# Nanobody edits against the phage gp6-like head-tail connector protein

The target is a phage gp6-like head-tail connector protein from Lactococcus; the sequence shown may be one domain of it.

Target sequence: MTLEEIKTWVDNKLSAFKLRMRIGSNAEDKNLRQMLTSSATTLIRLTGARDLDDPTLVSLIFDRARYEYNDALDEFVGNYHEEINMLYVQYGLEGDADDNKPETGQE

Starting nanobody (the binder): QVQLQESGGGLVQPGGSLRLSCAASGSTFSDSWNGWYRQAPGKQRELVAAILIGDEIHYADSVKGRFTISRDNAKNTVYLQMNSLKPEDTAVYYCTARNLALALRYWGQGTQVTVSS

In silico complex, binder last:
Amino acid sequence: MTLEEIKTWVDNKLSAFKLRMRIGSNAEDKNLRQMLTSSATTLIRLTGARDLDDPTLVSLIFDRARYEYNDALDEFVGNYHEEINMLYVQYGLEGDADDNKPETGQE
Amino acid sequence: QVQLQESGGGLVQPGGSLRLSCAASGSTFSDSWNGWYRQAPGKQRELVAAILIGDEIHYADSVKGRFTISRDNAKNTVYLQMNSLKPEDTAVYYCTARNLALALRYWGQGTQVTVSS
Repeated sequence: MTLEEIKTWVDNKLSAFKLRMRIGSNAEDKNLRQMLTSSATTLIRLTGARDLDDPTLVSLIFDRARYEYNDALDEFVGNYHEEINMLYVQYGLEGDADDNKPETGQE
Repeated sequence: QVQLQESGGGLVQPGGSLRLSCAASGSTFSDSWNGWYRQAPGKQRELVAAILIGDEIHYADSVKGRFTISRDNAKNTVYLQMNSLKPEDTAVYYCTARNLALALRYWGQGTQVTVSS
């Protein structure tokens, strides 16, 4: 999943996200795209989910972006841990079963 | 930088028990997923047990009822209690941690468990 694919998905979902947020203006569109892109990237890395059509992933991306928009991001994981765990069990645990040990990440 | 160190592996007879430990240094396990994986020679690495967000625990079917994962936050250590060990449990056991804020996963170096007569 490339960053360009994620950005294209975000462009296609922006109107749906704004409707859910009850935002009628285009004044914040650049910031909303950044929040959606950040949320998609983070949740894909966290869970190993890579199907942007998976409804659980779409809903989580929208909910994380909503939490970020309302300055509540620190509460997101606690409130959505069951859904995050579901994606991780479905994608992340089995993805980590590859023969190669993952590289140590940057802290 | 987070470093994970496994210990407690060894040679044990079938039906025996071992307790693996995984100590973390360089960071906290706050908001982390923790787990144990194992890899036998010539096989893919497989999940053994994981502690998920909200302390939800997940076990592979092959170890349910025999293995127990736990965490001691005061010691920054994750454990795997392995009972009723079988030859098919022979593998290198790796502990893992995934930092939820950065979505980074860390692996230990592994500890050998050998179950043989």

Every structure and every change in binding described here is a computational model's prediction, not something observed in an experiment. Residues are numbered sequentially along each chain as shown.

1. Leu102→Thr. As a variant of the starting design, this is predicted to be about as effective a binder of the target. Leu102 sits in CDR3, the third binding loop, where it only grazes the target's Arg45. Thr102 makes no lasting contact at all. The edit swaps a greasy side chain for a smaller, more polar one, but there is little contact to lose, which probably explains the flat result. The starting design remains the best design so far.

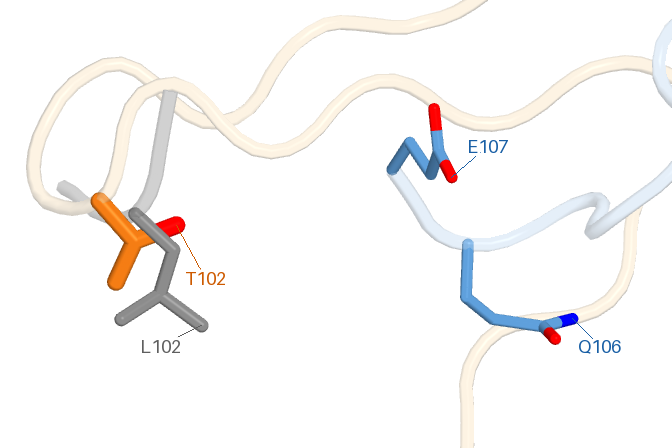
Close-up of Leu102→Thr, with the old side chain in gray, the new one in orange and the target's Gln106 and Glu107 in blue. Only one of the repeated predictions is pictured each time, with dashes for its possible hydrogen bonds; some don't hold up in repeat predictions, and the text doesn't count them.

2. Leu52→Ser together with Leu102→Phe. The predicted effect of this pair on binding is strongly detrimental. In the best design so far, Leu52, in the second binding loop (CDR2), lies against the target's Asn85 and Tyr88, while Leu102 merely grazes Arg45. The model cannot place this variant reliably on the target, so there are no new contacts to compare. Serine is small and polar, a poor replacement for leucine against Tyr88, and that may contribute. The two edits arrive together, though, so the loss cannot be assigned to either. The pair is dropped.

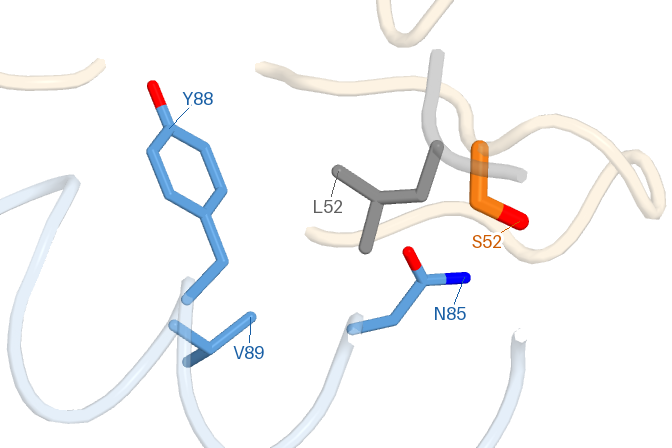
Close-up of Leu52→Ser, from the variant that also carries Leu102→Phe, with the target's Asn85, Tyr88 and Val89.

3. Leu102→Glu. If this edit is applied to the best design so far, binding is predicted to stay roughly flat. The CDR3 position now carries a negative charge instead of a hydrophobic side chain, yet Glu102 settles into no stable contact with the target, and the slight touch on Arg45 disappears. With threonine giving the same outcome here, the likely reading is that this side chain matters little in this pose. The edit is not kept.

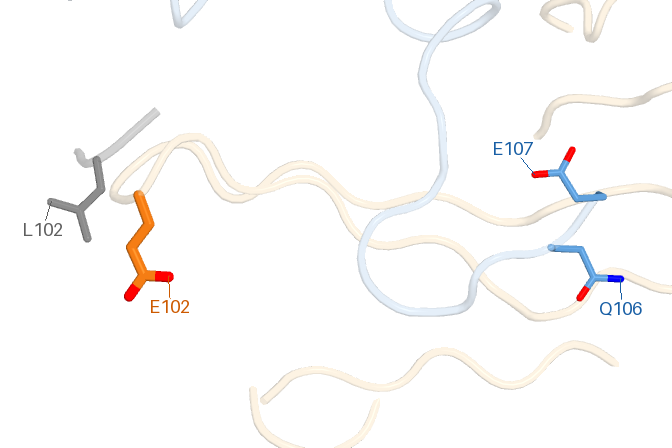
Close-up of Leu102→Glu, with the target's Gln106 and Glu107.

4. Ala103→Phe. If the binder takes on this edit, its engagement with the target will likely be preserved, at about the same level. Ala103, also in CDR3, rests on the target's Arg45 and Leu46. Phe103 keeps both neighbors and reaches Thr42 as well. The added aromatic surface brings an extra contact but no predicted gain, and the contacts alone don't show why. Alanine stays.

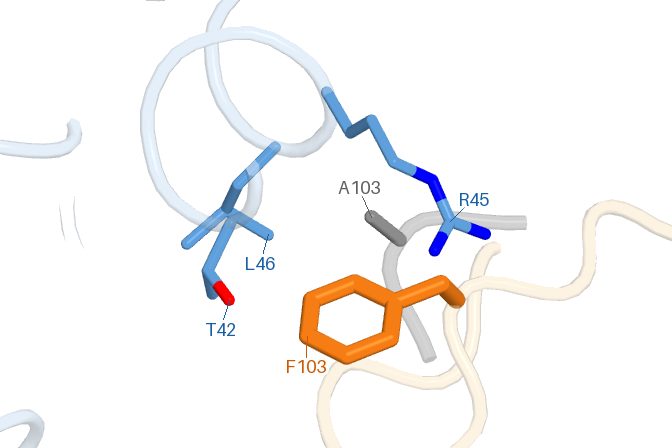
Close-up of Ala103→Phe, with the target's Thr42, Arg45 and Leu46.

5. Ser27→Asp. One would expect this variant, compared with the best design so far, to bind the target about as tightly. Residue 27 is in CDR1, the first binding loop, and has no stable contact with the target either as serine or as aspartate. A new negative charge that meets no partner probably has little to act on. The best design so far is unchanged.

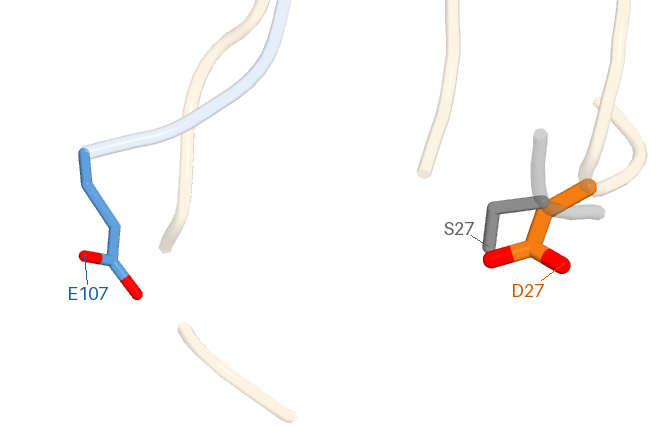
Close-up of Ser27→Asp, with the target's Glu107.

6. Leu104→Ile. Carrying this edit, the binder is predicted to attach to the target with about equal firmness. Leu104, in CDR3, just grazes the target's Arg45, and Ile104 loses even that. Elsewhere, the binder's Arg98 comes to rest on the target's Tyr88. The two side chains are similar in size and equally hydrophobic, so a small effect is unsurprising. Leucine is retained.

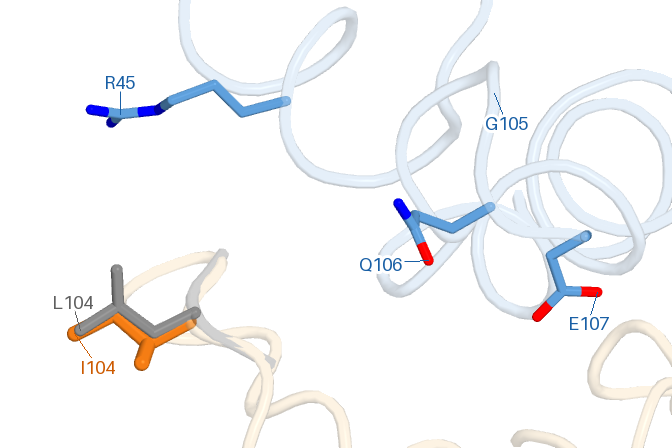
Close-up of Leu104→Ile, with the target's Arg45, Gly105, Gln106 and Glu107.

7. Trp33→Ile together with Ile57→Leu. As a variant of the best design so far, this pair is predicted to be a stronger binder of the target. Trp33, in CDR1, covers the target's Leu46, Ile84 and Tyr88; Ile33 keeps only Tyr88. Residue 57, in CDR2, has no stable contact before or after. The binder shifts on the target: Ile53 gains contact with Asn85, while Arg105 loses its hydrogen bond to Tyr88. Perhaps the smaller side chain at 33 lets the neighboring loop settle better, but the edits are not tested apart. Both are carried forward in the new best design so far.

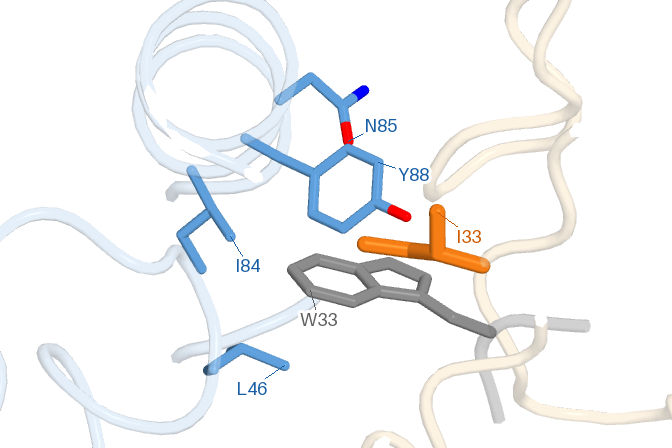
Close-up of Trp33→Ile, from the variant that also carries Ile57→Leu, with the target's Leu46, Ile84, Asn85 and Tyr88.

8. Ala103→Gly. The predicted effect of this edit on binding is roughly neutral. Ala103 rests on the target's Arg45 and Leu46, and with glycine, which has no side chain to offer, those contacts thin to a light touch. The pose shifts somewhat as well. Since the larger phenylalanine also leaves binding about level in the starting design, position 103 seems tolerant of size. Alanine stays.

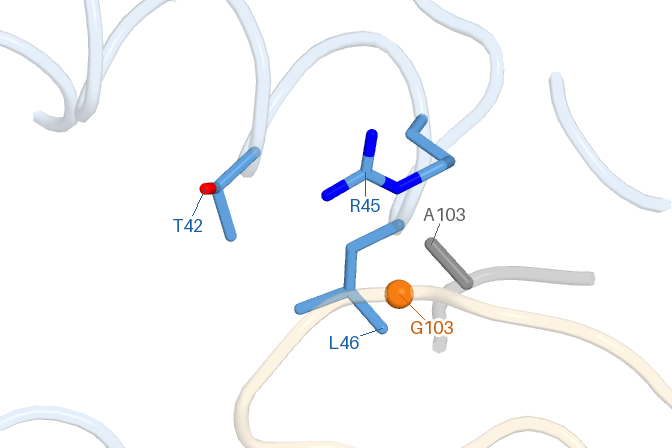
Close-up of Ala103→Gly, with the target's Thr42, Arg45 and Leu46.

9. Tyr106→Arg. If this edit is applied to the best design so far, binding is predicted to stay about flat. Tyr106, near the end of CDR3, lies on the target's Asp99 and Asn100. Arg106 touches them only lightly, and Ile53 loses its contact with Asn85. Arginine's positive charge could in principle suit Asp99, but no salt bridge appears in the model. The edit is not kept.

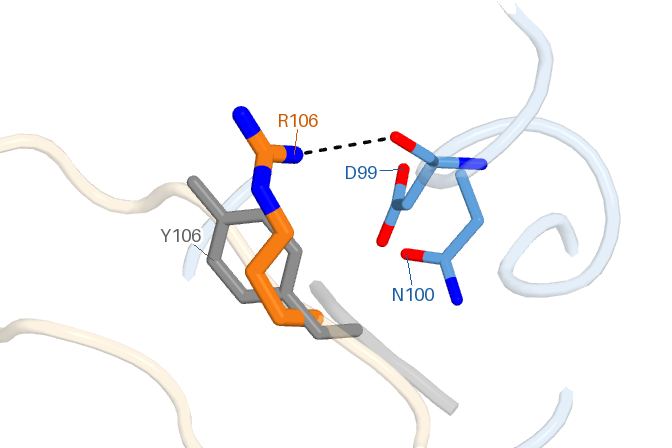
Close-up of Tyr106→Arg, with the target's Asp99 and Asn100.

10. Ile53→Thr. If the binder takes on this edit, its engagement with the target will likely be impaired. Ile53, in CDR2, nestles among the target's Val77, His81, Ile84 and Asn85, and its backbone hydrogen-bonds to Asn85. Thr53 keeps that backbone bond and adds side-chain hydrogen bonds to Asn85 and to the backbone of His81, but it no longer covers Ile84. The new polar contacts apparently do not repay the lost hydrophobic one. Isoleucine stays.

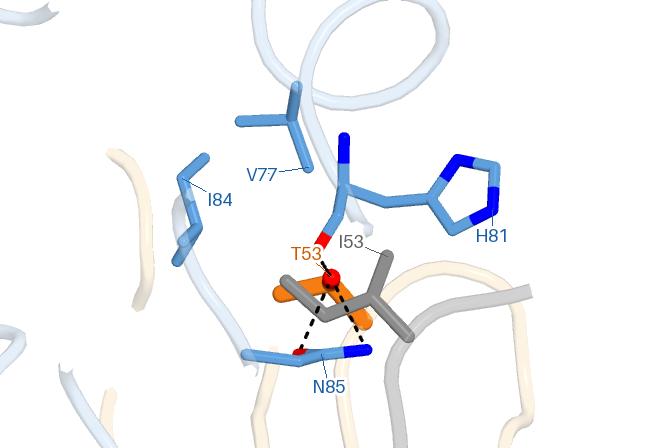
Close-up of Ile53→Thr, with the target's Val77, His81, Ile84 and Asn85.

11. Leu52→Gly together with Tyr106→Lys. One would expect this variant, compared with the best design so far, to bind the target more weakly. Leu52 rests on the target's Asn85 and Tyr88, but Gly52 only brushes Asn85. Lys106 has no lasting contact where Tyr106 covers Asp99 and Asn100. The pose shifts, and Ile53 loses Ile84 and Asn85, despite some new contacts elsewhere. Glycine's missing side chain may well hurt, particularly as arginine at 106 is roughly neutral by itself, but lysine is not tested alone. Neither edit is kept.

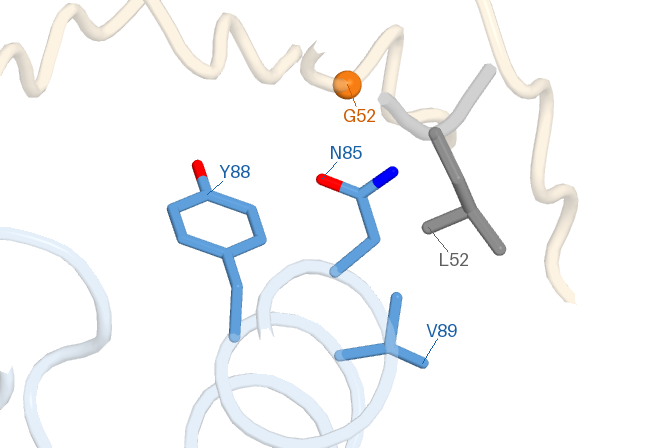
Close-up of Leu52→Gly, from the variant that also carries Tyr106→Lys, with the target's Asn85, Tyr88 and Val89.

12. Arg98→Thr. Carrying this edit, the binder is predicted to attach to the target much more firmly. Arg98, in CDR3, hydrogen-bonds to the backbone of the target's Arg45 and Leu46 and lies against Leu46 and Tyr88. Thr98 keeps only Leu46. In the shifted pose, however, the binder's Tyr37 reaches Gly92, its Gln44 reaches Gly95, and its Arg45 hydrogen-bonds to the backbone of Asn100. Removing a positive charge beside the target's own Arg45 may ease repulsion. The edit joins Ile33 and Leu57 in the new best design so far.

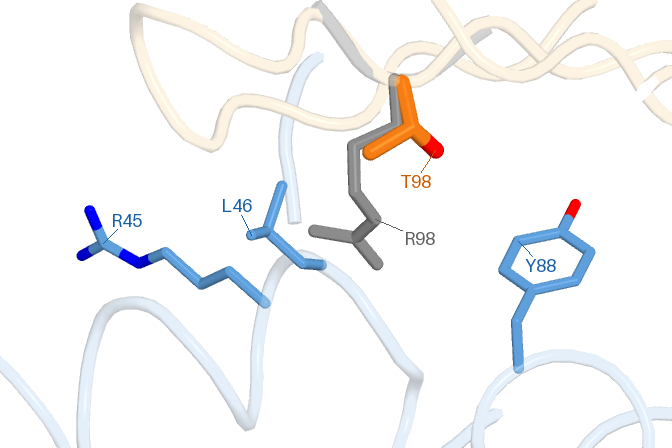
Close-up of Arg98→Thr, with the old binder laid onto the new pose and the target's Arg45, Leu46 and Tyr88.

13. Gly35→Asn. As a variant of the best design so far, this is predicted to be a weaker binder of the target. Gly35, in CDR1, barely meets the target's Tyr88, whereas Asn35 forms a hydrogen bond to it. The pose moves, though: Tyr37 and Gln44 lose Gly92 and Gly95, and the binder's Arg45 loses its salt bridge with the target's Glu107. Contacts with Leu93 gained by Leu47 and His58 do not make up for this. The added bulk may be what disturbs the fit. Glycine stays.

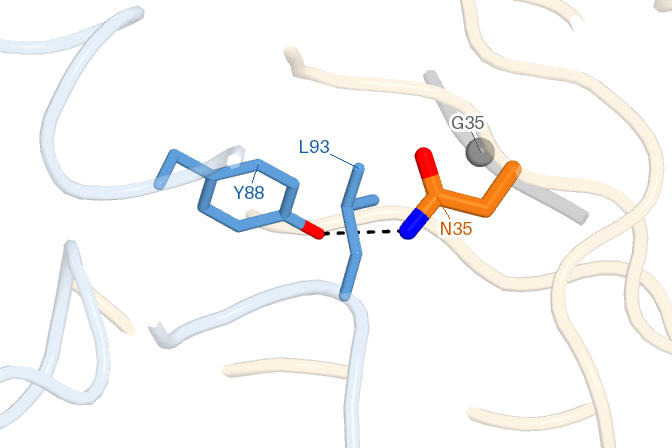
Close-up of Gly35→Asn, with the target's Tyr88 and Leu93.

14. Arg105→Gln. The predicted effect of this edit on binding is favorable. Arg105, in CDR3, hydrogen-bonds through its side chain to the backbone of the target's Leu46 and lies against Tyr88. Gln105 instead hydrogen-bonds to the backbone of Arg45 and rests on Leu93. The pose shifts again: Val2 and Ser27 now meet Glu103, and Tyr37 hydrogen-bonds to the backbone of Leu93, while the binder's Arg45 loses its salt bridge with Glu107. Glutamine keeps hydrogen-bonding ability without a positive charge near the target's Arg45, which may help. The edit is carried forward in the new best design so far.

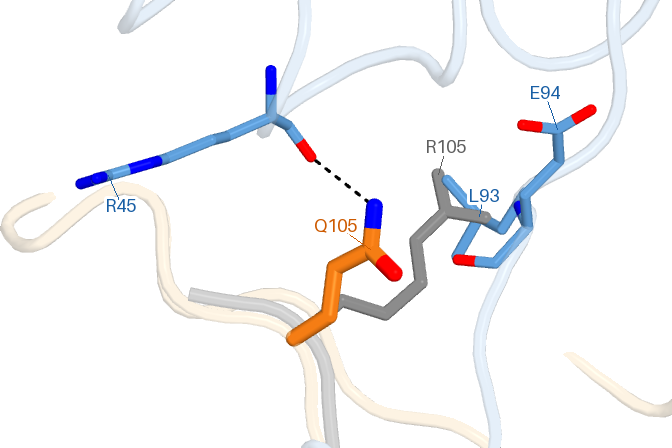
Close-up of Arg105→Gln, with the old binder laid onto the new pose and the target's Arg45, Leu93 and Glu94.

15. Ile33→Leu. If this edit is applied to the best design so far, binding is predicted to go down. Leu33 still rests on the target's Tyr88, just as Ile33 does. The losses lie elsewhere: Val2 and Ser27 let go of Glu103, and the binder's Arg45 no longer hydrogen-bonds to the backbone of Leu93. The two side chains are equally greasy, so the difference is probably one of shape. Isoleucine stays.

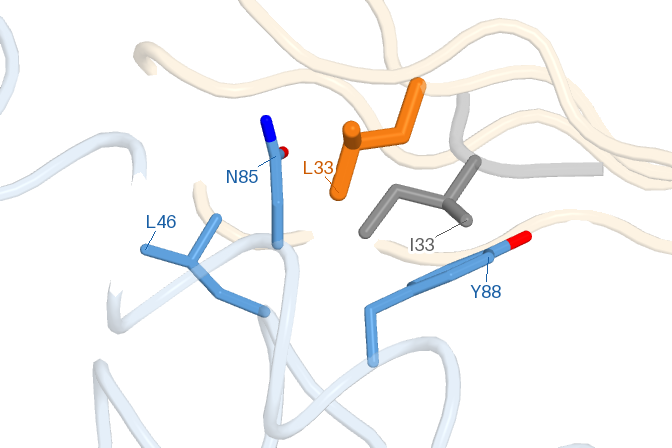
Close-up of Ile33→Leu, with the target's Leu46, Asn85 and Tyr88.

16. Asn34→Thr. If the binder takes on this edit, its engagement with the target will likely be preserved at about the same level. Asn34, in CDR1, only skims the target's Tyr88, and Thr34 makes no stable contact. So little is at stake here that a neutral result is plausible. Asparagine stays.

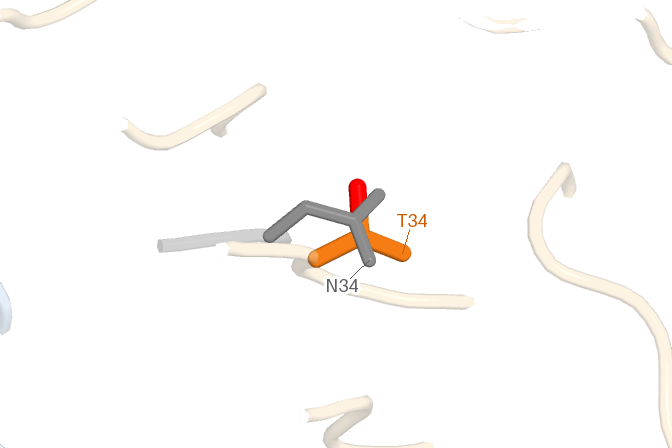
Close-up of Asn34→Thr, where no target residue is close enough to be drawn.

The best design overall is the variant from paragraph 14, carrying Trp33→Ile, Ile57→Leu, Arg98→Thr and Arg105→Gln. It is predicted to bind far better than the starting design.

Final nanobody: QVQLQESGGGLVQPGGSLRLSCAASGSTFSDSINGWYRQAPGKQRELVAAILIGDELHYADSVKGRFTISRDNAKNTVYLQMNSLKPEDTAVYYCTATNLALALQYWGQGTQVTVSS

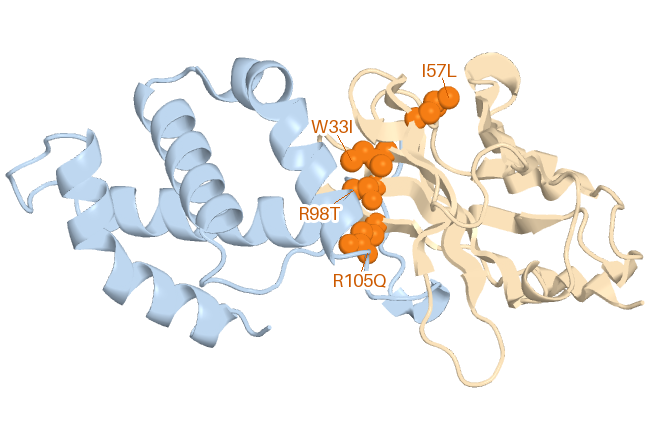
The whole final complex, with the target in pale blue, the binder in pale orange and the side chains that differ from the start as orange spheres.

What this target wants from a binder, as far as the predictions go, is a hydrophobic CDR2 against the helix surface formed by Val77, His81, Ile84, Asn85 and Tyr88. Isoleucine at 53 is favored over threonine there. Leucine at 52 looks valuable too, although both variants that remove it also change another residue. At 33, isoleucine is favored over leucine; its advantage over tryptophan is less certain, because that edit comes paired with the one at 57.

Near the target's Arg45 and Leu46, the predictions favor uncharged side chains: threonine over arginine at 98, and glutamine over arginine at 105. Around the target's loop from Gly92 to Glu103, the final model relies on Tyr37, Trp107 and the binder's Arg45, none of which is varied here, so keeping them is a cautious choice rather than a tested one.

The predictions advise against polar or missing side chains in the CDR2 contact, positive charge at 98 and 105, and asparagine at 35, even though it gains a hydrogen bond. Positions 27, 34, 102, 103 and 104 appear tolerant of the single edits tried, as does 106 with arginine, so they offer little leverage by themselves.